User: My target is the doublecortin domain of human oxygen-regulated protein 1, and my binder is a nanobody. Where do they meet?

Target: RSLVVFRNGDPKTRRAVLLSRRVTQSFEAFLQHLTEVMQRPVVKLYATDGRRVPSLQAVILSSGAVVAAGREPFKPGNYD

Starting nanobody: QVQLVESGGALVQPGGSLRLSCAASGFTLSKYNPRWYRQAPGKEREWVAGITADGFIISYEDSVEGRFTISRDDARNTVYLQMNSLKPEDTAVYYCAARKYLSRYTYIEYWGQGTQVTVSS

The two are predicted to dock like this:
Amino acid sequence: RSLVVFRNGDPKTRRAVLLSRRVTQSFEAFLQHLTEVMQRPVVKLYATDGRRVPSLQAVILSSGAVVAAGREPFKPGNYD
Amino acid sequence: QVQLVESGGALVQPGGSLRLSCAASGFTLSKYNPRWYRQAPGKEREWVAGITADGFIISYEDSVEGRFTISRDDARNTVYLQMNSLKPEDTAVYYCAARKYLSRYTYIEYWGQGTQVTVSS
């Protein structure tokens, strides 16, 4: 599964993330990985339209793009 | 002694390929999240690629996605970076690092000394 991750409020900062079909990691472990990838705290995910993405299942069912955020609220932007 | 040692850096023509290795000693790499960074002259060090301890999540910086592949061989306690379609912009010292989280915010981290990759016409 291929996923593009954007930094909240900075659509120019994007990272490609590949998920194995065998991904059994907790959502918390996934956010820890994204914290390393984004080099800033990631505690929640949004879809590109600002809806919360609350689980790995929701990431897998998504359009293939998510926005990684810390404690701040979603910041609208051109996440393409 | 705990150590990460990179190797495989070389001078190569644009469009060429290189394989970097990062061998760990003194600790078990399979419990760590390895990653590659690079630093070009006069620039800040940048994250390039990472792989989780279990190997199930792999991530790349956008400019290298599709060209670089990170992989690990836990039996040899080594992580690799296969670099294809190399460009002059890929010229940098490449560093291997490995991080193991102890909690949400605390971790152990080791760094290698770096290996030089030069891509020039």

Expert: The site includes a strand around target Ala16 and Leu18, the following loop, and a helix bearing His33 and Glu36. Numbering is sequential along each chain, without an antibody scheme. All structures and outcomes here are computed, so experiments might show something different.

User: Binder Ser59, in CDR2, hydrogen-bonds to target His33 and touches Val37. What does serine 59 to methionine do?

Expert: It is predicted to impair binding, so the starting sequence remains the working design. No reliable pose emerges, but this spot may need a small polar side chain.

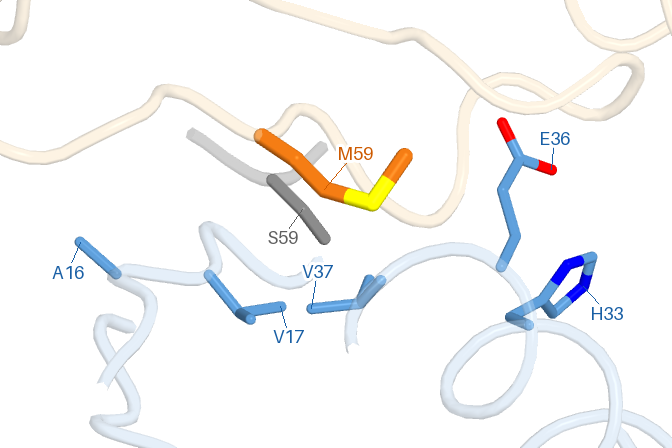
Serine 59 to methionine, with the old side chain gray, the new one orange, and target Ala16, Val17, His33, Glu36 and Val37 blue. Dashes in these pictures mark polar contacts in a single prediction; the description keeps to bonds found in a majority of the models.

User: What about glycine 50 to histidine, where CDR2 grazes target His33?

Expert: Predicted binding is impaired, and Gly50 stays. The binder's placement is uncertain; perhaps there is no room for a ring.

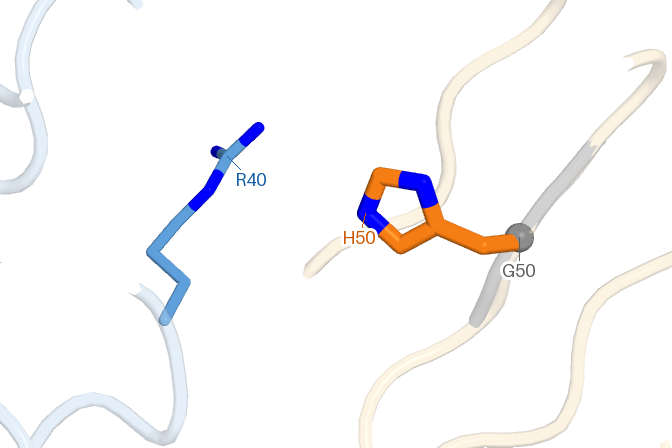
Glycine 50 to histidine with target Arg40, the old binder overlaid on the new pose.

User: Phe56 in CDR2 lies against target Ser20 and Arg22, with a backbone hydrogen bond to Ser20. How does phenylalanine 56 to serine fare?

Expert: This mutation is predicted to improve binding greatly and enters the working design. Ser56 keeps the backbone bond and touches target Val23. Binder Asp54 gains a hydrogen bond to target Thr24, and both it and Ile57 settle against target Gln25, though binder Ser59 leaves Val37. Removing the ring probably lets CDR2 fit the target loop more closely.

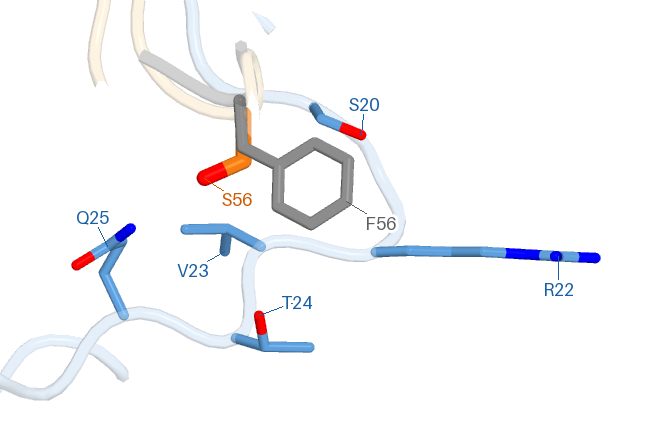
Phenylalanine 56 to serine, with target Ser20, Arg22, Val23, Thr24 and Gln25.

User: And proline 34 to alanine, at a CDR1 position with no stable target contact?

Expert: Binding is predicted to improve, so Ala34 is carried forward. It makes no stable contact either, but neighbouring Asn33 now rests against target Glu36, while binder Asp62 loses its packing with target Arg14. Replacing rigid proline may let the backbone adjust.

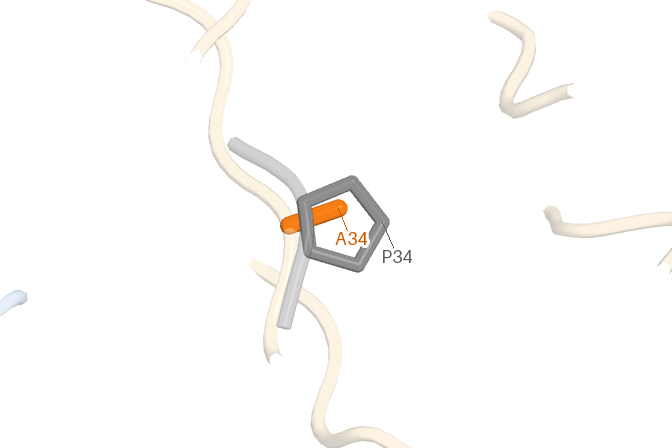
Proline 34 to alanine, with no target residue near enough to draw.

User: Leu29 in CDR1 also lacks a lasting contact. What happens with leucine 29 to isoleucine?

Expert: Predicted binding is essentially unchanged, and the working design keeps leucine. Ile29 stays off the interface, which may be why. Elsewhere, binder Glu61 gains a salt bridge to target Arg15, and binder Ser59 loses packing against His33.

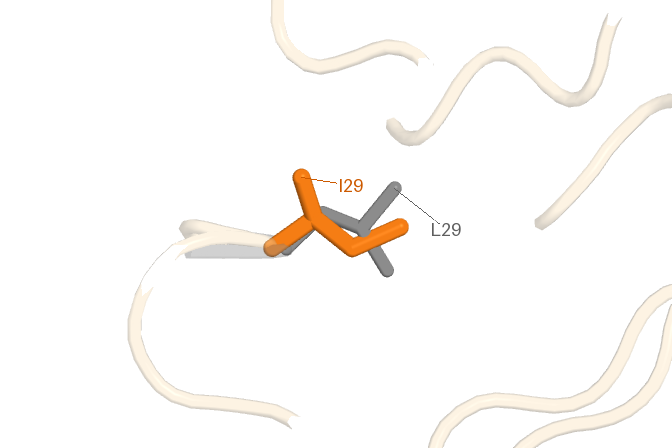
Leucine 29 to isoleucine, with no target residue within drawing range.

User: Thr52 in CDR2 sits against target His33. What about threonine 52 to glutamine?

Expert: It is predicted to impair binding severely and is dropped. Gln52 still touches His33 and hydrogen-bonds to target Gln25 and the Ala29 backbone. However, binder Asn33, Asp54 and Ser56 lose packing with target Glu36, Gln25 and Val23, respectively. The longer side chain may make its bonds by displacing its neighbours.

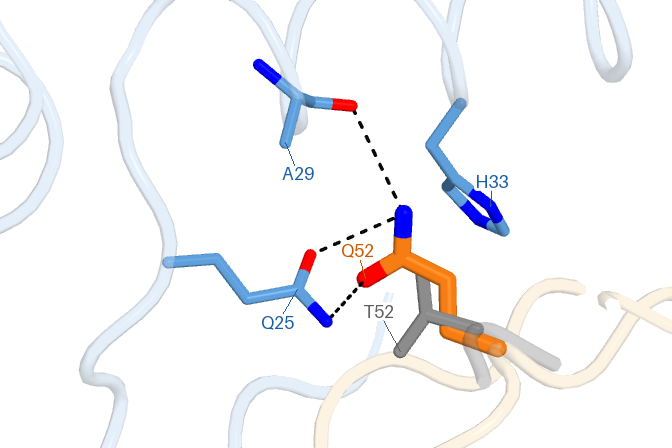
Threonine 52 to glutamine, with target Gln25, Ala29 and His33.

User: Binder Ser56 and Ile58 pair backbones with target Ser20 and Leu18, and Ser56 touches Val23. What if serine 56 to glycine accompanies isoleucine 58 to lysine?

Expert: The design is predicted to bind about as well, and neither mutation is kept. Both backbone bonds survive, which plausibly explains the tolerance. Other contacts shift, including the loss of bonds from binder Ser103 and Arg104 to target Gln32.

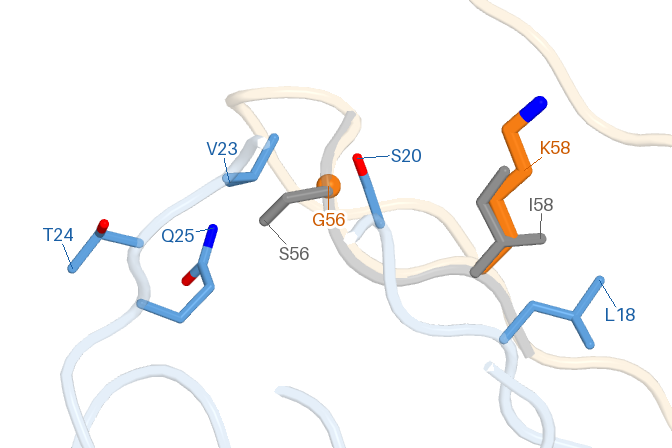
Serine 56 to glycine and isoleucine 58 to lysine, with target Leu18, Ser20, Val23, Thr24 and Gln25.

User: Binder Asp54 hydrogen-bonds to target Gln25, while Ser59 bonds to His33 and touches Val17. How about aspartate 54 to tyrosine with serine 59 to methionine?

Expert: Together they are predicted to impair binding greatly, so the working design stands. There is no dependable pose to inspect. Both replace small hydrogen-bonding groups with bulk, and methionine is already unfavorable alone, so tyrosine's share is unclear.

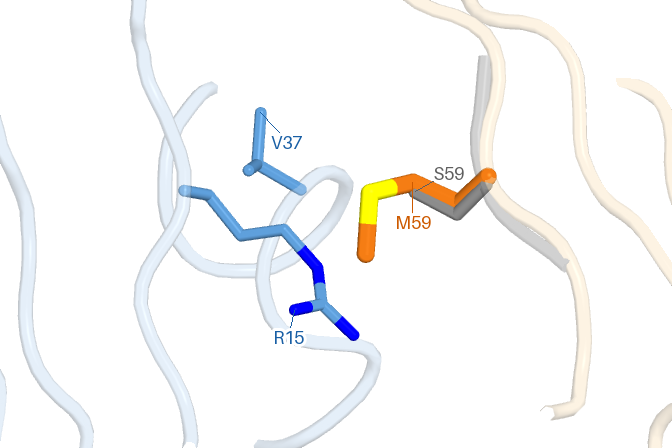
Serine 59 to methionine with target Arg15 and Val37, the old binder overlaid on the new pose.

User: Suppose aspartate 54 to tyrosine comes with isoleucine 57 to asparagine? Binder Ile57 nestles among target Leu19, Val23, Gln25, Phe30 and His33.

Expert: Predicted binding is badly impaired, and both are discarded. The pose is again unresolved. Polar asparagine probably suits that largely hydrophobic patch poorly, though neither mutation can be blamed separately.

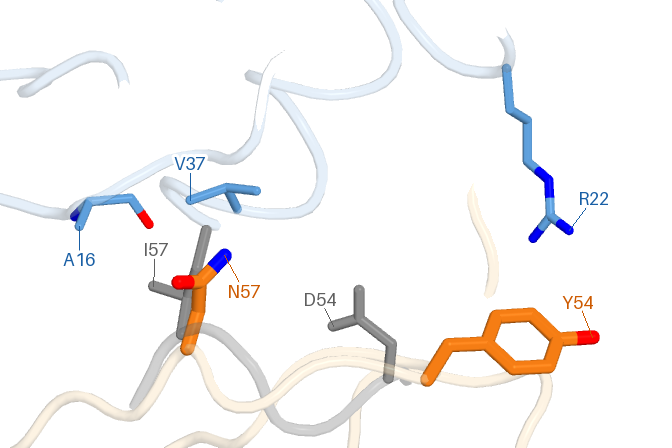
Isoleucine 57 to asparagine and aspartate 54 to tyrosine with target Ala16, Arg22 and Val37, the old binder overlaid on the new pose.

User: Asn33 in CDR1 touches and hydrogen-bonds to target Glu36. What does asparagine 33 to aspartate do?

Expert: It is predicted to impair binding sharply, so asparagine stays. Asp33 holds no stable contact, and binder Tyr101 loses its hydrogen bonds to target Gln32 and Glu36, although binder Tyr37 gains one to Glu36. Swapping a hydrogen-bond donor for a negative charge likely repels the glutamate.

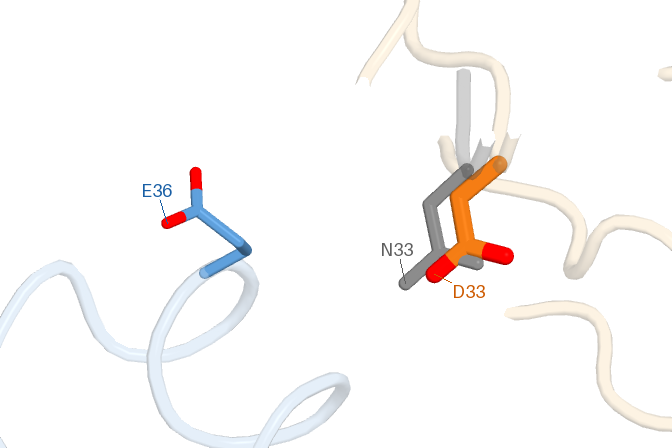
Asparagine 33 to aspartate, with target Glu36.

User: What about leucine 29 to isoleucine plus alanine 53 to serine? Binder Leu29 is off the interface, and Ala53 in CDR2 just brushes target Gln25.

Expert: The pair is predicted to improve binding slightly and joins the working design. Ile29 remains off the interface and Ser53 still only brushes Gln25, so the contacts don't explain the gain.

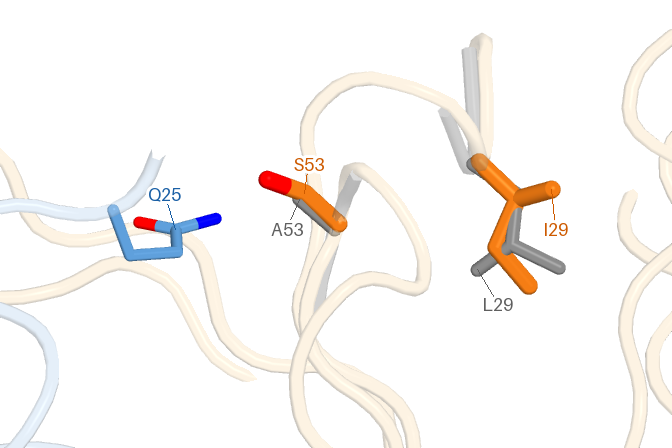
Alanine 53 to serine and leucine 29 to isoleucine, with target Gln25.

User: Arg35 in CDR1 lies against target Glu36 in a salt bridge. How does arginine 35 to glycine turn out?

Expert: It is predicted to improve binding, and Gly35 is adopted. Glycine has no lasting target contact, so the contacts offer no clear reason. Possibly arginine's bulk costs more than its salt bridge returns.

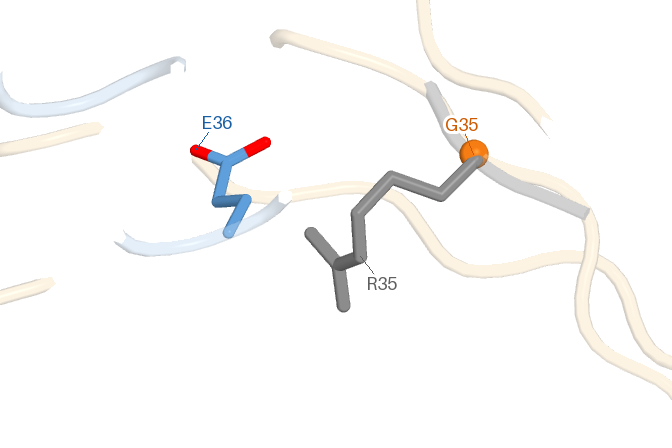
Arginine 35 to glycine, with target Glu36.

User: Binder Ser56 now makes only its backbone bond to target Ser20. What about serine 56 to phenylalanine?

Expert: Restoring the ring is predicted to impair binding, so serine remains. Phe56 keeps the bond and touches target Ser20, Arg22 and Val23, but binder Thr52 loses contact with Gln25. This again suggests that bulk here disturbs the fit of CDR2.

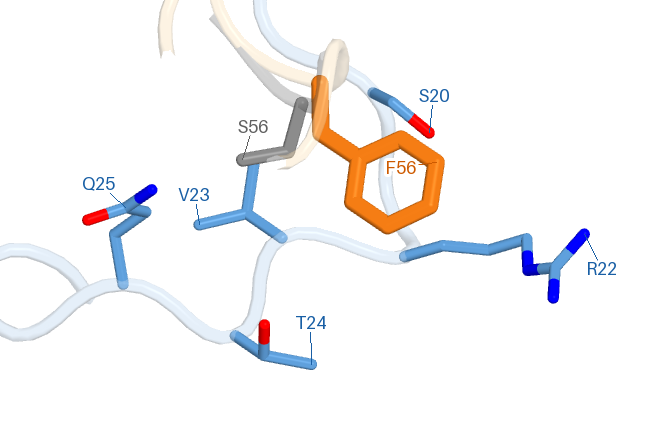
Serine 56 to phenylalanine, with target Ser20, Arg22, Val23, Thr24 and Gln25.

User: And asparagine 33 to tryptophan, where the binder hydrogen-bonds to target Glu36?

Expert: Binding is predicted to be greatly impaired, and the mutation is left out. Trp33 leans on target His33 and Glu36 and hydrogen-bonds to the histidine instead. New contacts form with target Ala16 and Leu18, but binder Trp47 loses packing with Arg15 and Gln39, and Ser59 with Val17. The large ring may tilt the binder.

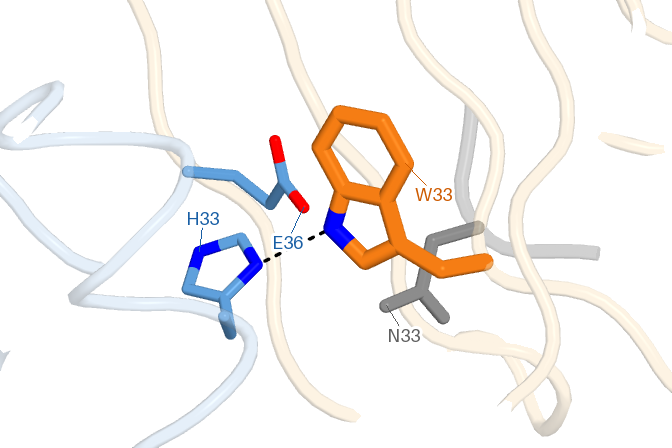
Asparagine 33 to tryptophan, with target His33 and Glu36.

User: Which design is best overall?

Expert: The working design carrying Ile29, Ala34, Gly35, Ser53 and Ser56, which is predicted to bind far better than the start.

Final nanobody: QVQLVESGGALVQPGGSLRLSCAASGFTISKYNAGWYRQAPGKEREWVAGITSDGSIISYEDSVEGRFTISRDDARNTVYLQMNSLKPEDTAVYYCAARKYLSRYTYIEYWGQGTQVTVSS

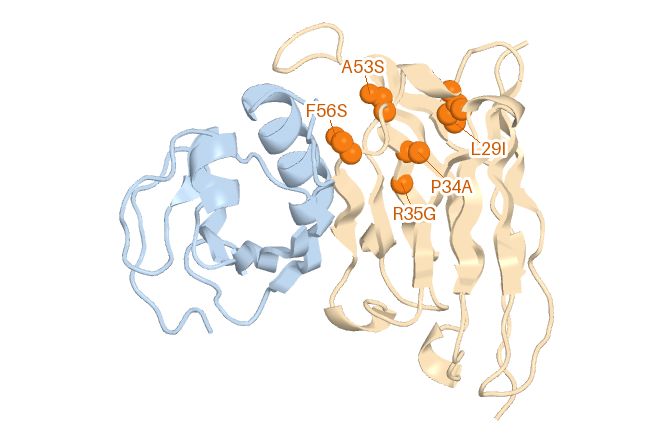
The final complex, with the target pale blue, the binder pale orange, and side chains that differ from the start as orange spheres.

User: What does this target want from a binder?

Expert: The predictions favor backbone pairing from binder positions 56, 58 and 60 to target Ser20, Leu18 and Ala16, with hydrophobic Ile57 against target Leu19 and Phe30. Around that, they favor compact binder residues: Gly50, Thr52 and Ser59 by target His33, Asp54 bonding to Thr24 and Gln25, and serine or perhaps glycine at 56.

In CDR1 they favor neutral Asn33 facing target Glu36, followed by small Ala34 and Gly35. The modelled interface also uses binder Trp47 against target Arg15, Val37 and Gln39, Tyr101 against Gln32 and Glu36, and Arg104 paired with Glu28, though no mutation tests these.

They disfavor extra bulk at binder positions 33, 50, 52, 56 and 59, and a negative charge at 33. A larger side chain can add contacts of its own and still impair predicted binding.